Researcher: The target is a DUF2634 domain-containing protein from Clostridium: MSILPTDILNVATLTDSSEELPIFKEYAWDFDNDEFIIQDGELVIVEKNEALKVWIYKALKTPKFRYVAYDYYYGNEFESLVGKEYDSELVSIELKALIEKCLLVNKYIQSVDSVDLEFNDGKVTGTIYLTTIYDSMEQEVDVDV

The starting design is an 89-residue minibinder: MKQEEIFEKLLEDARAGNYGPSDALLEFLKDWDEEEIKNFVVEFAKEVYEKDKDLAFTFLPLNTLAFNLGIDDTLELQLEVYKWIKSKQ

How does it sit?

Modeller: Every structure and outcome here is a computed prediction, not an experimental measurement. The binder mainly uses helices 4 and 5. On helix 4, F59 rests against target F36, L60 meets target W55, K58 and A59, and N63 hydrogen-bonds to target E26. On helix 5, L75 lies across target K25, E26, Y27 and I45, Q78 also bonds to target E26, and Y82 covers target F36 and L43. The best design at each point serves as the template.

Researcher: What does N68L do, on helix 4?

Modeller: It is predicted to be advantageous and becomes the template. Asparagine only grazes target V105 and leucine has no stable partner, so local contacts don't explain the gain. The binder shifts, bringing A56 against target D34 and separating its own D54 from that like charge, which may help.

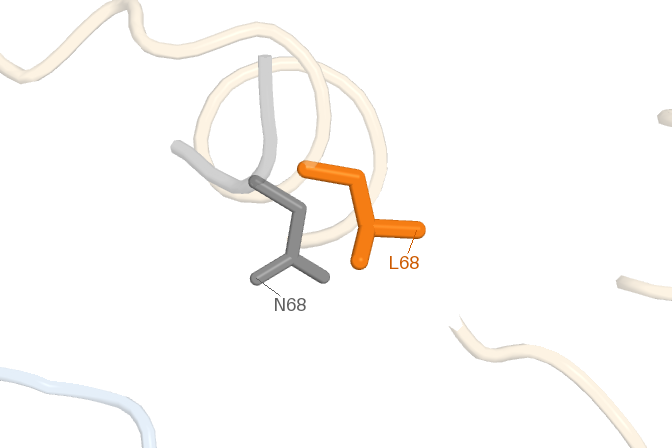
N68L is shown with the old binder overlaid on the new pose, old side chain gray and new orange; target residues, blue in close-ups, are too distant to appear. Dashes in these pictures mark polar contacts in a single prediction; the text goes by what most predictions agree on, which may be fewer bonds.

Researcher: And R15V+L60M, on helices 1 and 4?

Modeller: The pair is predicted to be tolerated, without benefit, so the template stays. Valine brushes target P63 as arginine does. Methionine, flexible and still nonpolar, keeps leucine's contact with target K58 and adds T62.

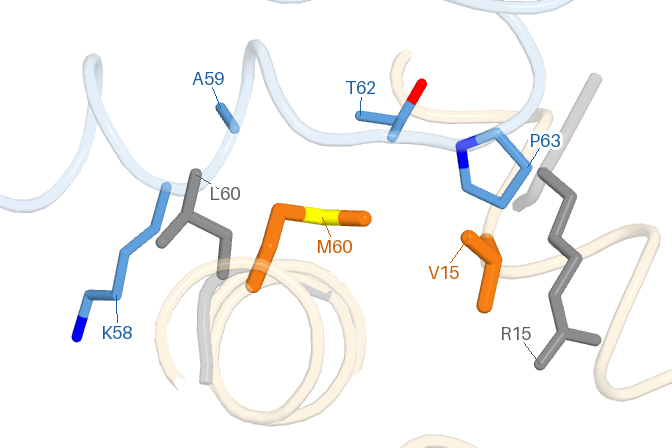
R15V+L60M appears with target K58, A59, T62 and P63, the old binder overlaid on the new pose.

Researcher: What about A56Y+Y82R, on helices 4 and 5?

Modeller: This mutant is far less likely to bind, by the model, and has no reliable placement. Tyrosine could crowd alanine's spot beside target D34, or charged arginine could suit nonpolar target F36 and L43 poorly.

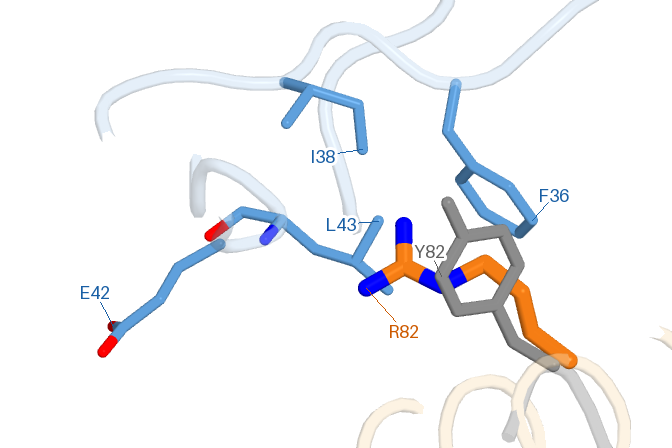
Y82R is overlaid on the earlier pose beside target F36, I38, E42 and L43.

Researcher: How does N63K+D72E fare, in helix 4 and the following loop?

Modeller: It is expected to reduce affinity sharply. Lysine lies against target F24, E26 and W55 but loses asparagine's hydrogen bond to E26. Binder D72 skims target K107, whereas glutamate ends up near negatively charged target D16. The lost bond and the repulsion may both contribute.

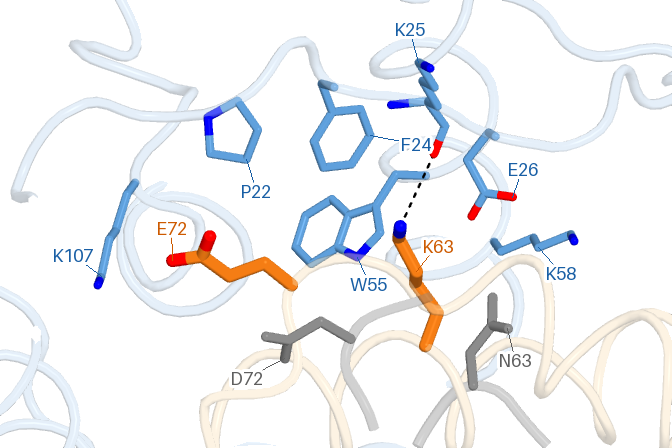
N63K+D72E is shown with target residues including F24, E26, W55 and K107.

Researcher: And R15F+L75F, on helices 1 and 5?

Modeller: These replacements are predicted to be severely damaging, leaving the pose uncertain. Binder R15 is peripheral, while L75 fits against target K25, E26, Y27 and I45. A rigid ring may be too bulky there, though neither replacement is isolated.

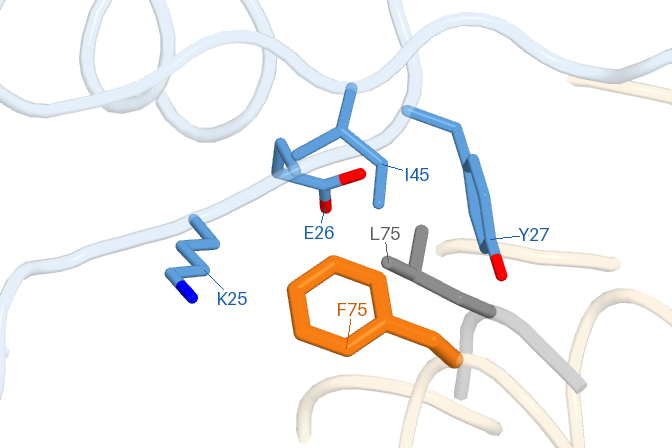
L75F appears with target K25, E26, Y27 and I45.

Researcher: What happens with L60E+Y82F?

Modeller: By the model, binding becomes much less likely, and no convincing arrangement emerges. Glutamate might attract target K58, which L60 touches, but partly burying a charge can cost more than it returns. Phenylalanine keeps the ring that meets target F36 and L43 while losing the hydroxyl. Either could be responsible.

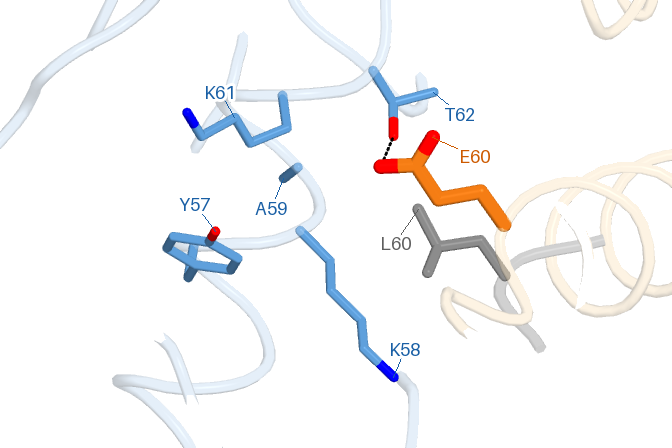
L60E is drawn with target Y57, K58, A59, K61 and T62.

Researcher: And F57L+L75I, on helices 4 and 5?

Modeller: The pair is expected to reduce affinity greatly, with no dependable pose. Binder F57 has no persistent contact in this template, so suspicion leans toward L75I, whose branch near the backbone may fit poorly against target K25 through Y27.

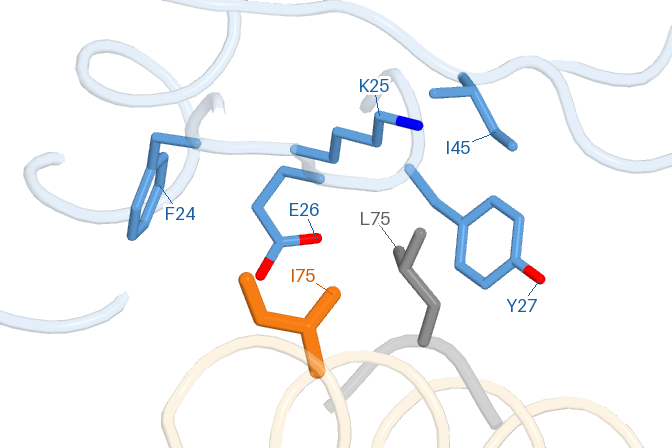
L75I is overlaid on the earlier pose beside target F24, K25, E26, Y27 and I45.

Researcher: What does L79I do alone, on helix 5?

Modeller: It is predicted to be highly damaging. Leucine rests on target Y27, and with isoleucine the binder cannot be placed reliably. The two are equal in size, which suggests that shape or leucine's greater preference for helices matters here.

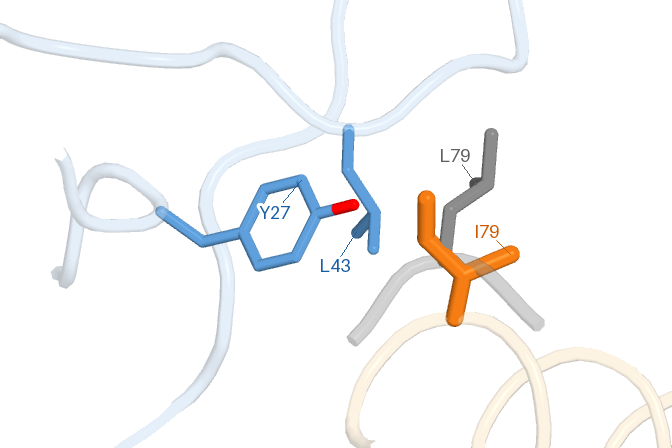
L79I appears beside target Y27 and L43.

Researcher: How about N18S+Y82P, in the loop after helix 1 and on helix 5?

Modeller: The model makes this mutant far less likely to bind, with its position unresolved. Binder N18 has no lasting contact. Proline removes the ring covering target F36 and L43 and tends to disrupt helices, making it the likelier cause.

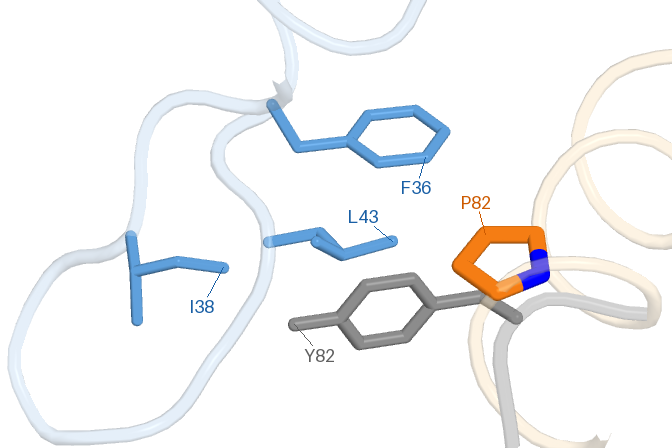
Y82P is overlaid on the earlier pose near target F36, I38 and L43.

Researcher: And T74V+L75M, both on helix 5?

Modeller: Together they are expected to reduce affinity substantially. Methionine keeps leucine's partners, while valine loses threonine's light touch on target E26. The binder shifts, and N63 and Q78 both lose their hydrogen bonds to that glutamate. New packing on target F65 and Y74 apparently cannot compensate.

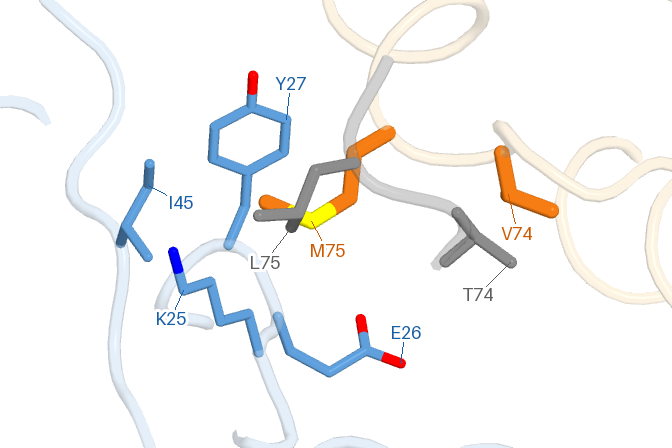
T74V+L75M is shown with target K25, E26, Y27 and I45.

Researcher: What about Y19F+F57V, in the first loop and helix 4?

Modeller: This mutant is less likely to bind, by the model. Neither original residue has a stable partner; after a shift, phenylalanine grazes target V105 and valine meets target T62. These contacts don't explain the decline.

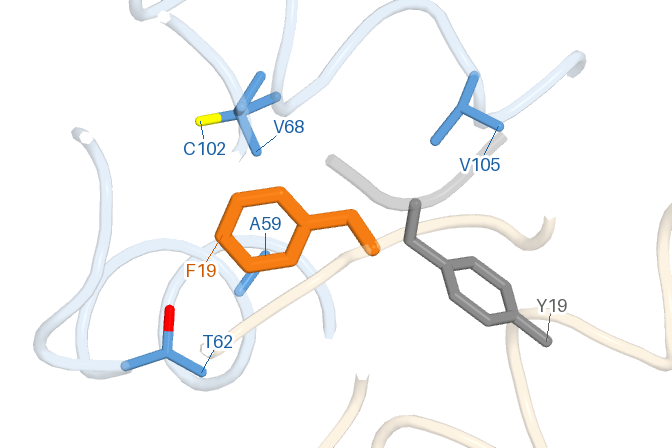
Y19F appears with target A59, T62, V68, C102 and V105, the old binder overlaid on the new pose.

Researcher: And A14G+Y82H, on helices 1 and 5?

Modeller: The combination is predicted to be tolerated but no better, so it is not kept. Glycine gains a faint contact with target K64. Histidine preserves tyrosine's packing on target F36 and L43, suggesting that another flat ring with a polar group can serve.

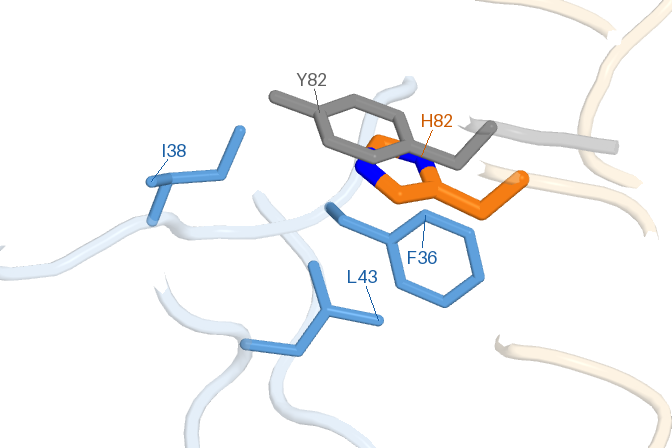
Y82H is drawn beside target F36, I38 and L43.

Researcher: What comes of A56I+L60H, both on helix 4?

Modeller: It is expected to enhance affinity, and both replacements join N68L in the template. The binder adopts a different pose. Where alanine meets only target D34, isoleucine also reaches W29, K58 and K61. Histidine extends leucine's contact with target K58 to W55, A59, T62 and Y74. Fuller packing against aromatic rings and lysine stems plausibly helps, though the credit cannot be divided.

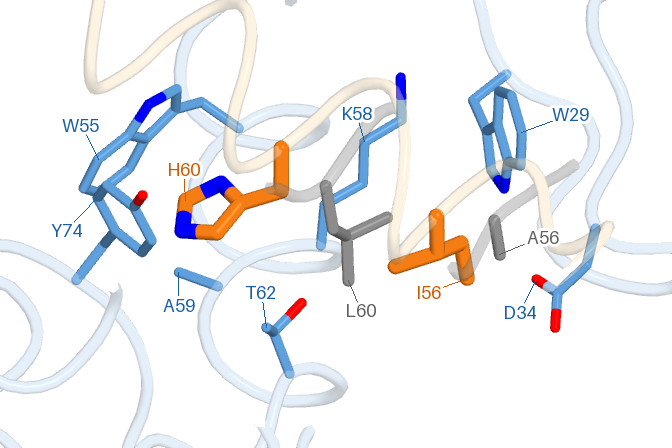
A56I+L60H is shown with target W29, D34, W55, K58, A59, T62 and Y74.

Researcher: How does N18M+L79V compare?

Modeller: It is predicted to be strongly damaging. Position 18 stays unengaged. Leucine 79 meets target L43 in this template, whereas valine meets target Y27, and binder L75 loses its backbone hydrogen bond to that tyrosine. As with L79I, branching near the backbone seems unsuitable.

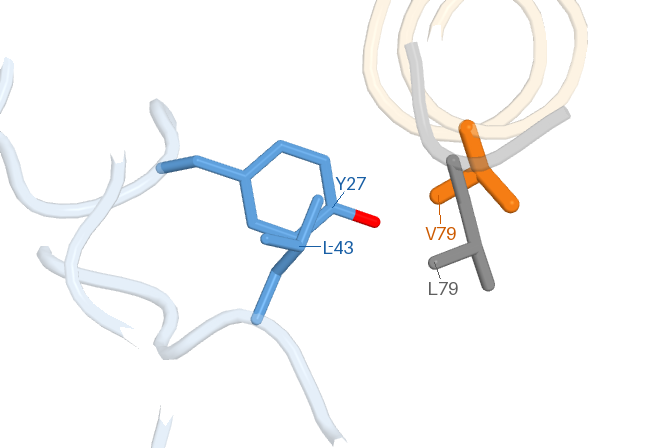
L79V appears with target Y27 and L43.

Researcher: And Y19F by itself?

Modeller: It is about as likely to bind, by the model, and the template stands. The ring trades target Y70 for K64 and F65, while binder F57 leaves target R66 and Y67. This hints that F57V drives the decline of Y19F+F57V, although the templates differ.

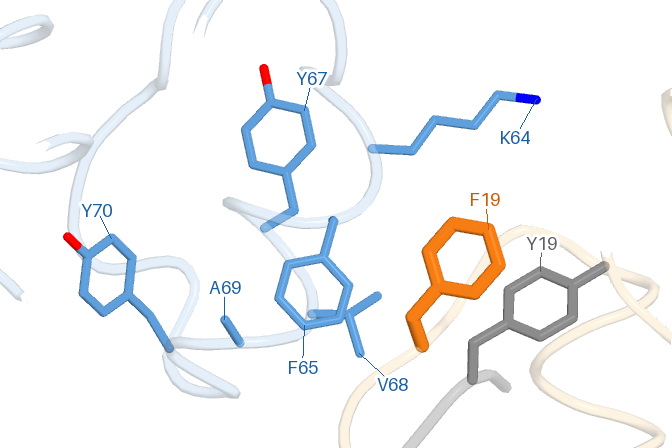
Y19F is shown with target residues including K64, F65, Y67 and Y70.

Researcher: What about I56E+Y82V?

Modeller: This pair is expected to reduce affinity steeply, and no trustworthy pose results. Glutamate would replace isoleucine's nonpolar packing with a negative charge near target D34, and valine may be too short to cover target F36 and L43.

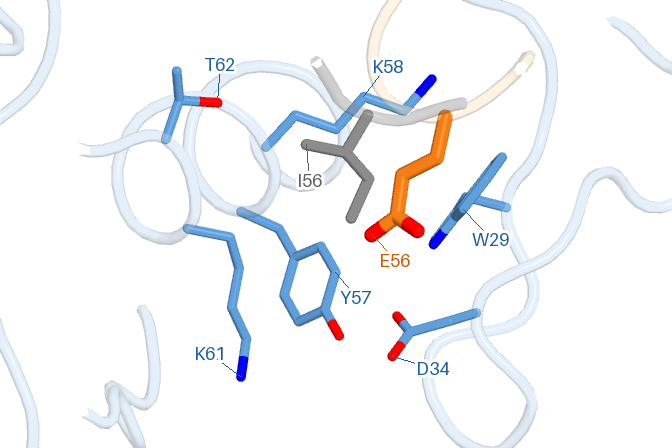
I56E is drawn with target W29, D34, Y57, K58, K61 and T62.

Researcher: And F67L+D72Y, in helix 4 and the following loop?

Modeller: The mutant is more likely to bind, by the model, and becomes the template. Position 67 moves from target K107 to the rings of target F24 and W55. Tyrosine 72 exchanges aspartate's salt bridge with target K107 for a hydrogen bond and packing, keeps target P22 and adds L21. Broader nonpolar contact from either replacement may outweigh the lost charge pair.

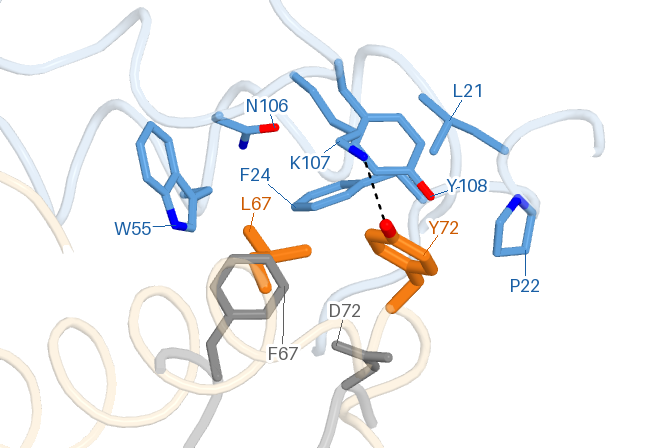
F67L+D72Y appears with target residues including L21, P22, F24, W55 and K107.

Researcher: What does A16D+V41I do, on helices 1 and 3?

Modeller: It is expected to leave affinity about unchanged and is not carried forward. Neither position holds a target contact before or after. Binder H60 gains target Y74 and binder L67 gains target Y108, without evident benefit.

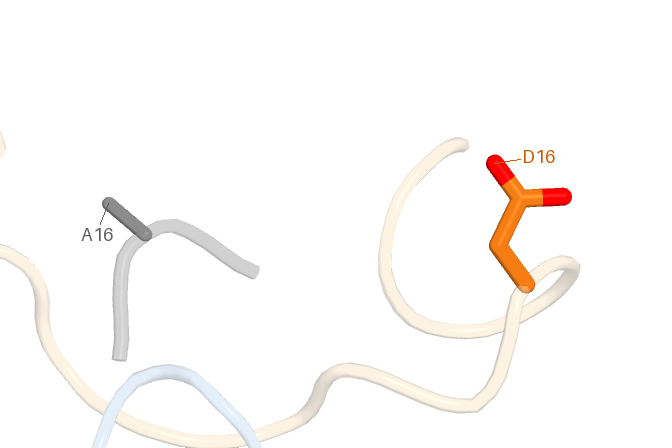
A16D is shown with the old binder overlaid on the new pose and no target residue near enough to draw.

Researcher: And A16D+N63V?

Modeller: That is predicted to be very damaging. Valine cannot make asparagine's hydrogen bond to target E26, and as the pose shifts, binder Y72 loses its bond to target K107. A16D again has no steady contact and is tolerated alongside V41I, so N63V is the probable cause.

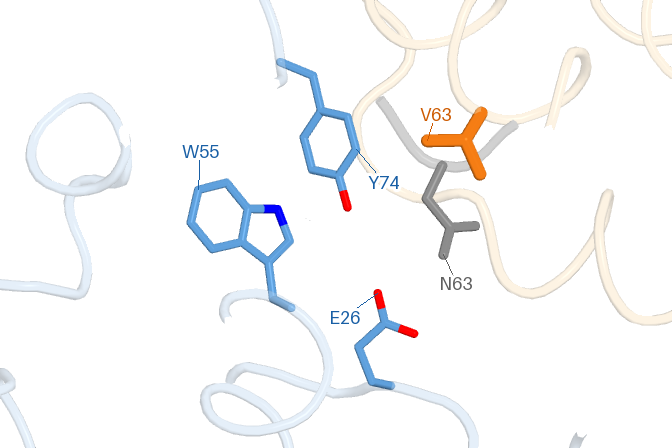
N63V is drawn with target E26, W55 and Y74.

Researcher: Which design is best overall?

Modeller: A56I+L60H+F67L+N68L+D72Y, which the model places confidently and finds far more likely to bind than the start: MKQEEIFEKLLEDARAGNYGPSDALLEFLKDWDEEEIKNFVVEFAKEVYEKDKDLIFTFHPLNTLALLLGIYDTLELQLEVYKWIKSKQ

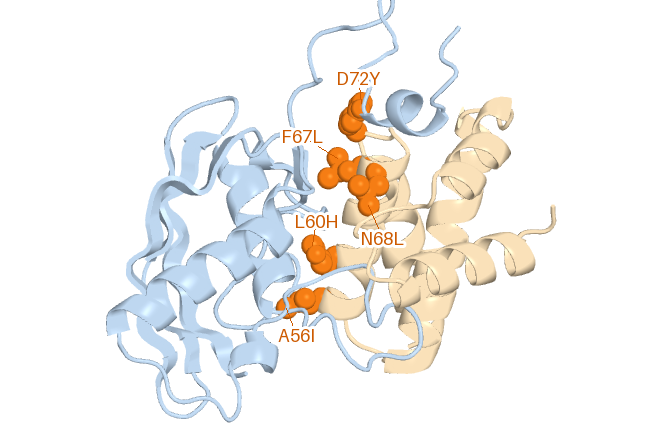
The whole final complex has the target in pale blue, the binder in pale orange and side chains differing from the start as orange spheres.

Researcher: What does this target want from a binder?

Modeller: The predictions favor close packing by helices 4 and 5 around hydrogen bonds from binder N63 and Q78 to target E26. On helix 4, they favor nonpolar I56 against target W29 together with the polar ring of H60 near target W55 and K58, while F59 stays on target F36. They also favor aliphatic L67 against target F24 and W55, paired with a loop tyrosine at 72 that packs and hydrogen-bonds with target K107. On helix 5, they prefer leucines at 75 and 79, and tyrosine or histidine at 82 over target F36 and L43.

They disfavor isoleucine at binder position 79. With less certainty, because the evidence comes from paired replacements, they argue against valine at 79, losing the amide at 63, glutamate at 56 or 60, reshaping L75, and arginine, proline or valine at 82.